Mutations at a nanobody interface with ribosomal protein bS6

The surface covered by the binder comprised the edge of a β-sheet and neighbouring helices, where hydrophobic side chains lay among charged ones. It belonged to the small ribosomal subunit protein bS6 from Bdellovibrionales, and the binder was a nanobody. All structures and binding outcomes described here were computed, and none was measured.

Target sequence: MEWKMDKENNNYELVVIMHPETSEEDTKAFFKRVDSTLESQFKGKIESINTWGNRRLANPIKRIANGVYFHVLFSAQASSIIELERIMGIDDKVLRFMHTVLDKRVPLSKHLDQYHTTLQEVQASVEKRLAKRQTLRKNSF

Starting nanobody: DVQLQASGGGSVQAGGSLRLSCVASQNLSNFPNVGWYRQVPGSQRERVALIVNEFDFYAGSVEGRFTISRDNAKNSIYLQMNNLKPEDSAVYYCRALSDRVYWGQGTQVTVSS

Residues were numbered sequentially along each chain, without an antibody numbering scheme. At the start, the binder's CDR2 residues Phe55 and Phe57 lay against the target's Phe31 and Ile49, while its Arg47 and Arg95 formed salt bridges with the target's Asp35 and Glu47, respectively. Each mutant was made from, and compared with, the best design so far, termed the parent.

Modeling suggested that, upon P32L, the binder gained affinity for the target. In CDR1, Pro32 had made no lasting contact, whereas leucine reached the target's Leu108 and Ser109, plausibly covering nonpolar surface that proline could not. The binder also shifted, its Asn33 replacing its Tyr37 as a hydrogen-bond partner of the target's Glu47. This mutant became the parent.

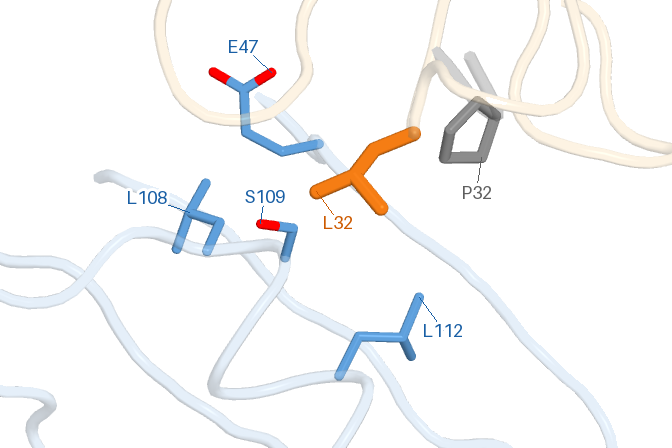
P32L near target Leu108 and Ser109, with the old binder laid onto the new pose, the old side chain gray, the new one orange and target residues blue. Each close-up shows one of several predicted models, with close polar atoms joined by dashes; the description keeps to bonds found in a majority of the models.

The predicted result of V52A+E54Q+R100D was improved binding. In CDR2, Ala52 kept valine's contact with the target's Ile49 but lost Ser48. Gln54 rested against the target's Glu24, where a neutral amide would avoid glutamate's repulsion. In CDR3, however, Asp100 approached the like-charged Glu2 of the target, where arginine had lacked a stable partner. The pose moved again, drawing Leu32 off its patch. No mutation could be credited alone, and all three were carried forward.

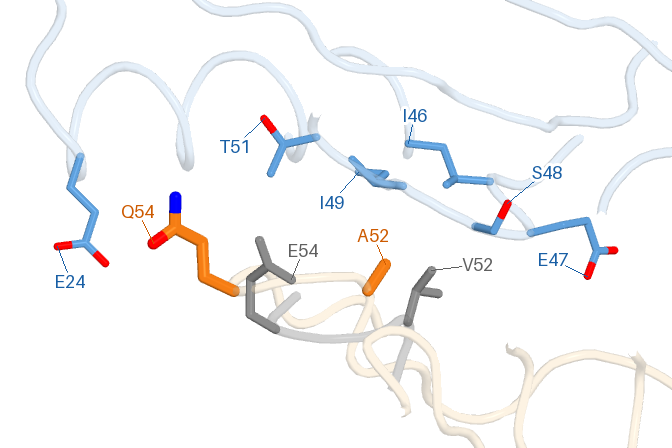
V52A and E54Q with target Glu24, Ser48 and Ile49.

For the V101Y mutant, the computed affinity declined. In CDR3, Val101 had touched the target's Leu108 and Ser109, but tyrosine retained only Leu108, and the binder's Leu97 slid from Leu108 to Ser109. The larger ring may have disturbed the packing along this helix.

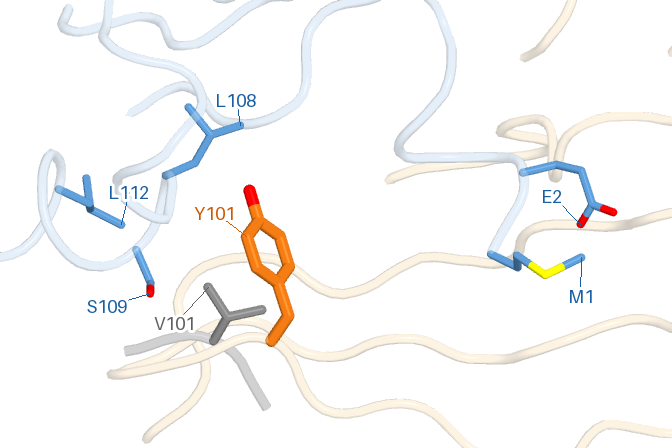
V101Y with target Leu108, Ser109 and Leu112.

Where Q54E+D100R was made, predicted affinity slipped. These reversions placed Glu54 near the target's Glu24, an unfavorable pairing of charges. Arg100 gained a backbone hydrogen bond to the target's Ser109, but the binder's Ser98 lost one to the target's His116. At least one of E54Q and R100D therefore appeared useful, and both stayed.

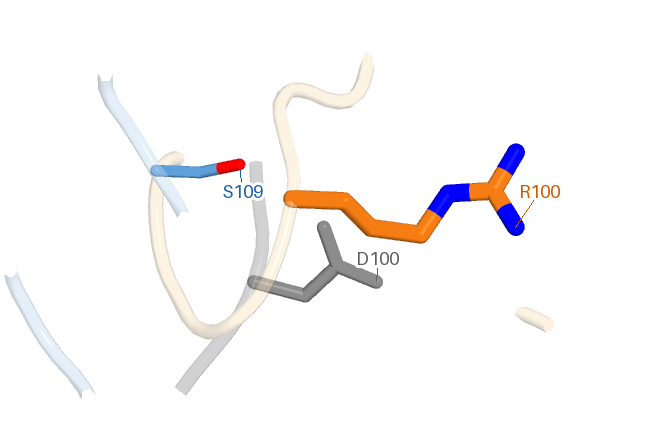
D100R beside target Ser109.

What L50T+F57L produced in the model was tighter binding. Both CDR2 positions gave up contacts: Thr50 lost leucine's hold on the target's Ile46 and Glu47, and Leu57 kept Asp35 and Ile46 while releasing Phe31, Lys32 and Ile49. The smaller side chains may have let the binder settle differently, since Leu32 returned to the target's Leu108 and Ser109, and Asn33 bonded to the backbone of the target's Glu47. This mutant became the parent.

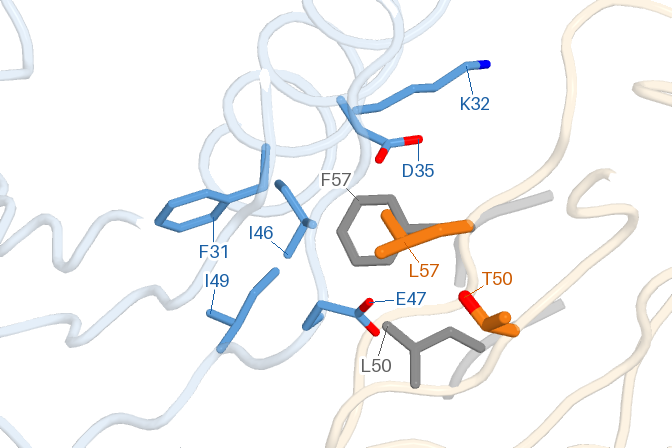
L50T and F57L with target Phe31, Asp35, Ile46 and Glu47.

Modeling suggested that, upon N33L+F55Y, the binder lost much of its affinity. No reliable complex was obtained, so only the old contacts offered clues. Leucine could not reproduce Asn33's side-chain hydrogen bond to the target's Glu47 backbone, and tyrosine added a hydroxyl to a ring that had nestled among the target's Thr27, Lys28, Phe31 and Ile49. Either might have been responsible.

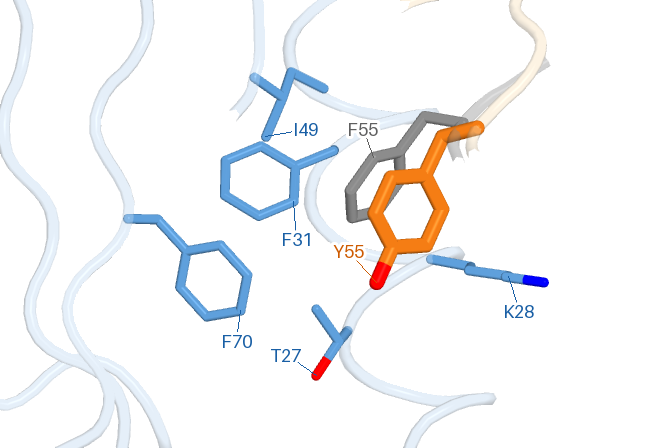
F55Y laid onto the earlier design's pose, among target Thr27, Lys28, Phe31 and Ile49.

The predicted result of N33H+F55Y+D99N was much poorer binding, again without a dependable placement. Besides altering the same two sites, this mutant neutralized Asp99 in CDR3, which had hydrogen-bonded to the target's Ser109. The shared tyrosine was suspect, but Asn33 had been replaced each time too.

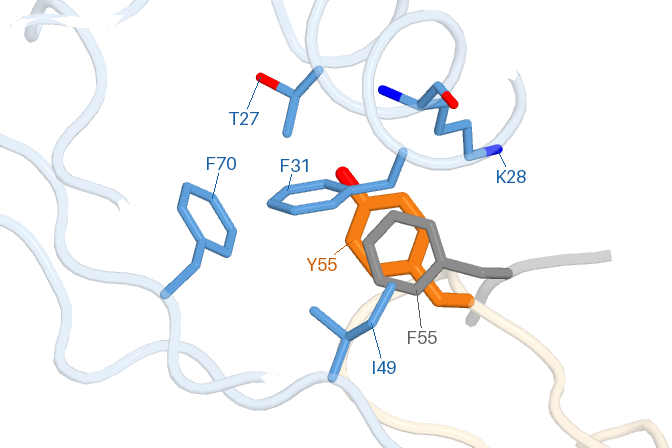
F55Y with target Thr27, Lys28, Phe31 and Ile49.

For the L32G+F55G+L57P mutant, the computed affinity fell sharply, and the binder's position was uncertain. The glycines removed side chains that had covered the target's Leu108 and Phe31, respectively, while proline constrained the backbone where Leu57 had met the target's Ile46. The combined loss of hydrophobic contact was a likely cause.

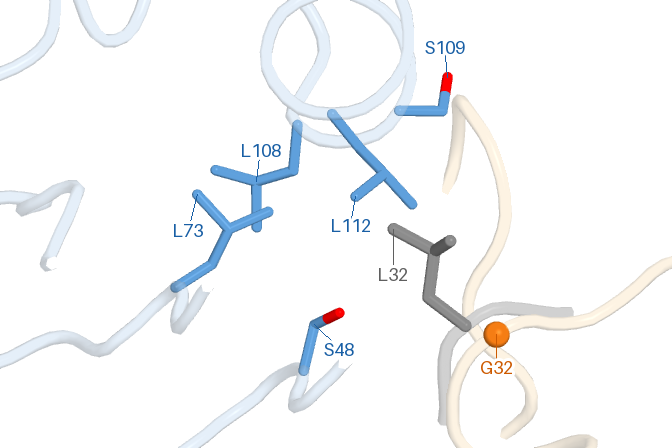
L32G laid onto the earlier design's pose, near target Leu108, Ser109 and Leu112.

Where L32K+A59T was made, predicted affinity dropped. Lys32 left the target's Leu108 and Ser109 and only grazed Asn50, as might be expected of a charged residue leaving a partly nonpolar patch. In CDR2, Thr59 hydrogen-bonded to the target's Glu39, which alanine had merely brushed, but the binder's Asn33 and Asn53 lost their bonds to the backbone of the target's Glu47 and Ile49.

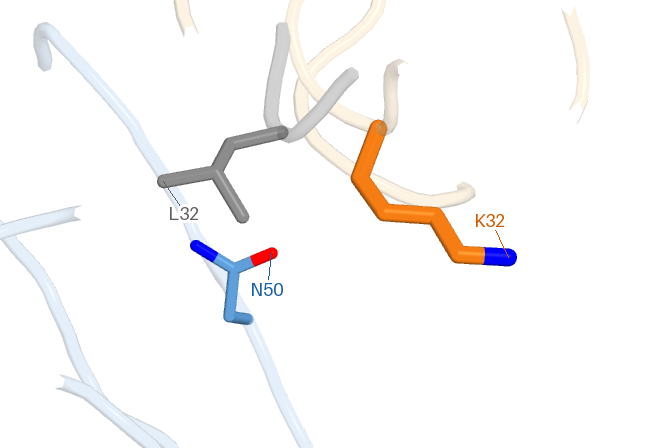
L32K near target Asn50, with the old binder laid onto the new pose.

What N33S+S98D+D99R produced in the model was weaker binding. Ser33 preserved the bond to the target's Glu47 backbone but lacked asparagine's additional packing. In CDR3, Asp98 lost serine's faint contact with the target's Ser109, and Arg99 lost aspartate's hydrogen bond to it. Leu32 also moved from the target's Leu108 to Leu112, leaving several possible causes.

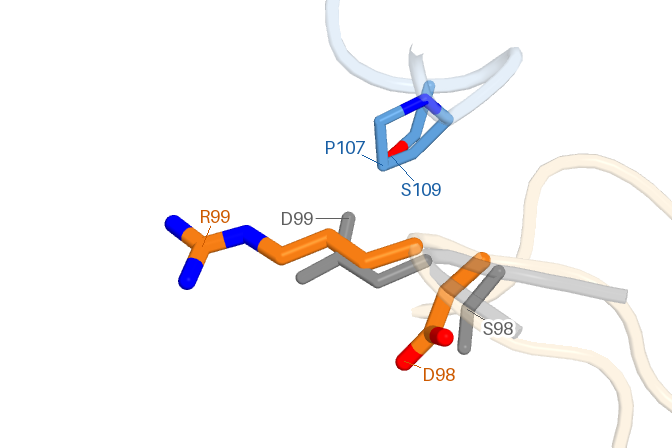
S98D and D99R near target Pro107 and Ser109.

Modeling suggested that, upon N53S+S98P, the binder lost substantial affinity. In CDR2, the shorter Ser53 no longer made Asn53's hydrogen bond to the target's Ile49 backbone. Pro98 gained packing and a backbone bond with the target's Ser109, yet Leu32 left its patch and Asn33 lost its backbone partner. Loosening of the target's strand from both asparagines probably outweighed the new contact.

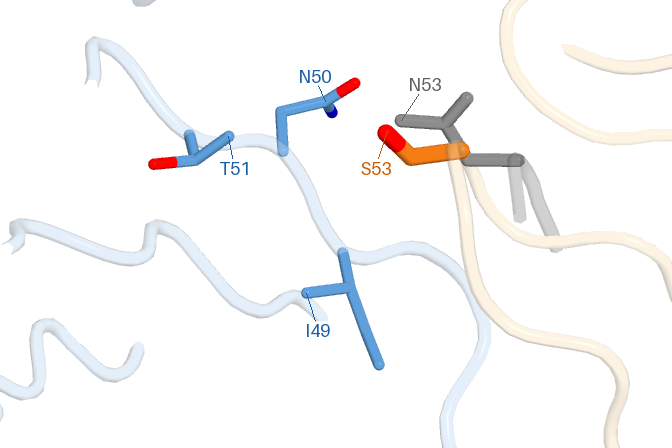
N53S with target Ile49, Asn50 and Thr51.

The predicted result of A52G+L97D was far poorer binding, with no trustworthy arrangement of the two proteins. Glycine removed the methyl group that had touched the target's Ser48. In CDR3, aspartate replaced a leucine lying against the target's Glu47, and may have been repelled by it.

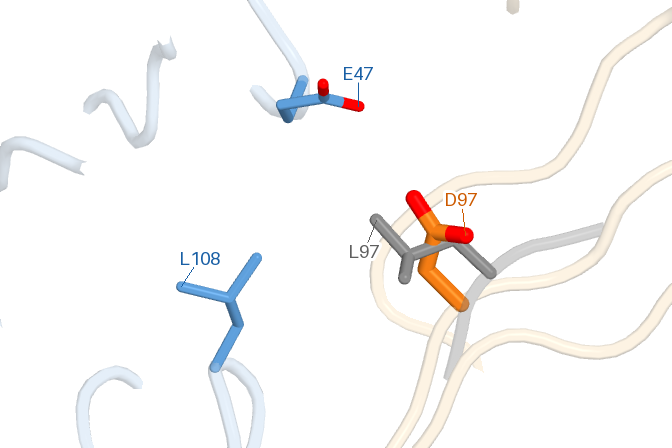
L97D with target Glu47 and Leu108.

For the L32V+F55L mutant, the computed affinity declined. Val32 kept the target's Ser109 but exchanged Leu108 for Glu47 and Leu112. Leu55 retained the target's Lys28, Phe31 and Ile49 while trading Thr27 for Lys32. New backbone bonds formed with Ile49, although the binder's Asn53 lost its bond there and its Gly60 lost one to the target's Glu39. Hydrophobicity alone seemed insufficient, and side-chain shape may also have mattered.

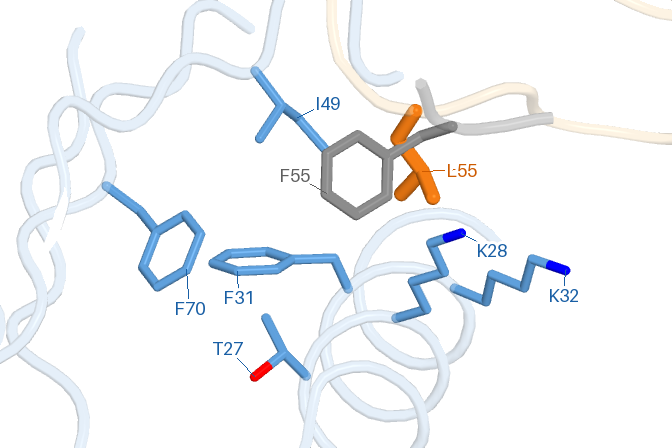
F55L among target Thr27, Lys28, Phe31, Lys32 and Ile49.

Where S98G+D99S was made, predicted affinity was essentially preserved. Gly98, like serine, only skimmed the target's Ser109, and Ser99 gave up aspartate's hydrogen bond to it. That bond was apparently dispensable, or was offset by Leu32's added contacts with the target's Ser48 and Leu112. The parent was retained.

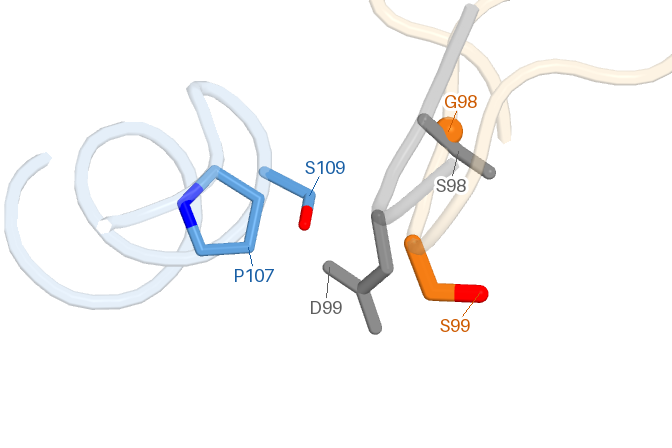
S98G and D99S near target Pro107 and Ser109.

What A59Y produced in the model was much weaker binding. Alanine had lain loosely by the target's Glu39, whereas tyrosine pressed against Asp35 and hydrogen-bonded to it. Meanwhile, the binder's Leu57, Asn53 and Gly60 lost their contact or bond with the target's Ile46, Ile49 and Glu39, respectively. The bulky ring appeared to gain its contact by displacing its neighbours.

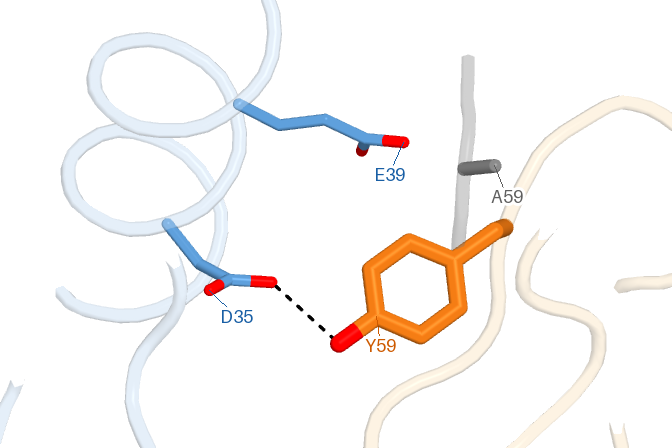
A59Y with target Asp35 and Glu39.

Modeling suggested that, upon Y58S+A59I+D99S, the binder lost a great deal of affinity. In CDR2, Ser58 exchanged tyrosine's light contacts with the target's Asp35 and Glu39 for a marginal one with Lys32, while Ile59 lay against Asp35 and Ile46. Ser99 again lost the bond to the target's Ser109, a loss tolerated earlier. Added bulk at position 59 or removal of the Tyr58 ring was thus the likelier cause, though the contacts did not settle it.

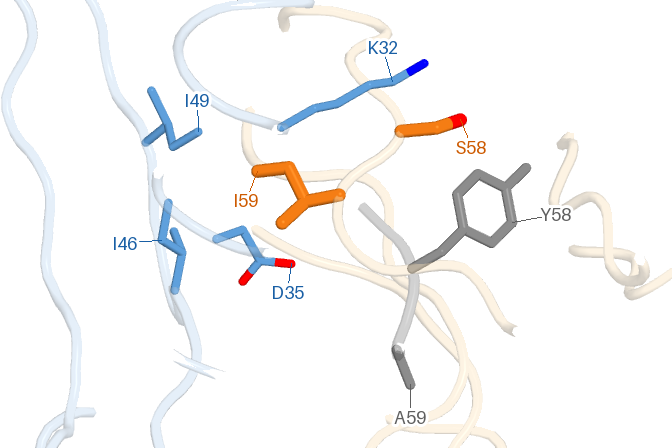
Y58S and A59I near target Lys32, Asp35 and Ile46, with the old binder laid onto the new pose.

The best design overall carried P32L+L50T+V52A+E54Q+F57L+R100D. Its interface was modelled with confidence, and its predicted binding was far better than that of the starting nanobody.

Final nanobody: DVQLQASGGGSVQAGGSLRLSCVASQNLSNFLNVGWYRQVPGSQRERVATIANQFDLYAGSVEGRFTISRDNAKNSIYLQMNNLKPEDSAVYYCRALSDDVYWGQGTQVTVSS

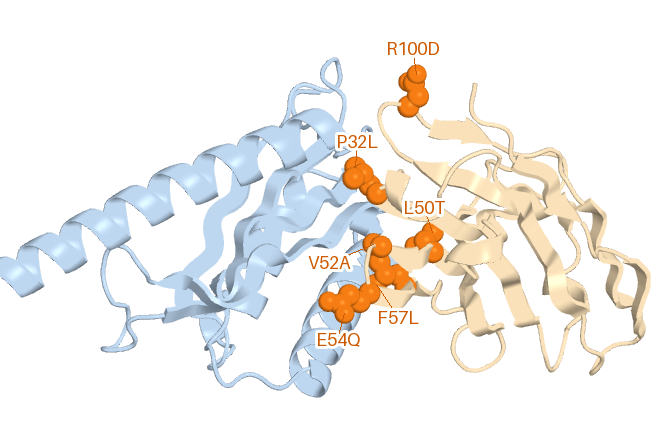
The final complex, with the target pale blue, the binder pale orange and side chains differing from the start shown as orange spheres.

For this target, the predictions favored hydrophobic contacts on either side of a hydrogen-bonded strand. The binder's Leu32 covered the target's Leu108 and Ser109, Phe55 met Phe31 and Ile49, Leu57 met Ile46, and Leu97 lay against Glu47. The binder's Asn33 and Asn53 supplied amides to the strand backbone, while its Arg47, Glu63 and Arg95 paired with the target's Asp35, Lys32 and Glu47, respectively. Small residues suited binder positions 50, 52 and 59, a neutral one appeared preferable at 54, and 98 and 99 tolerated glycine and serine. The predictions disfavored tyrosine at 59 or 101 and, less certainly because other mutations accompanied them, acids facing the target's Glu24 or Glu47 and replacements of the binder's Leu32, Asn33, Asn53 or Phe55.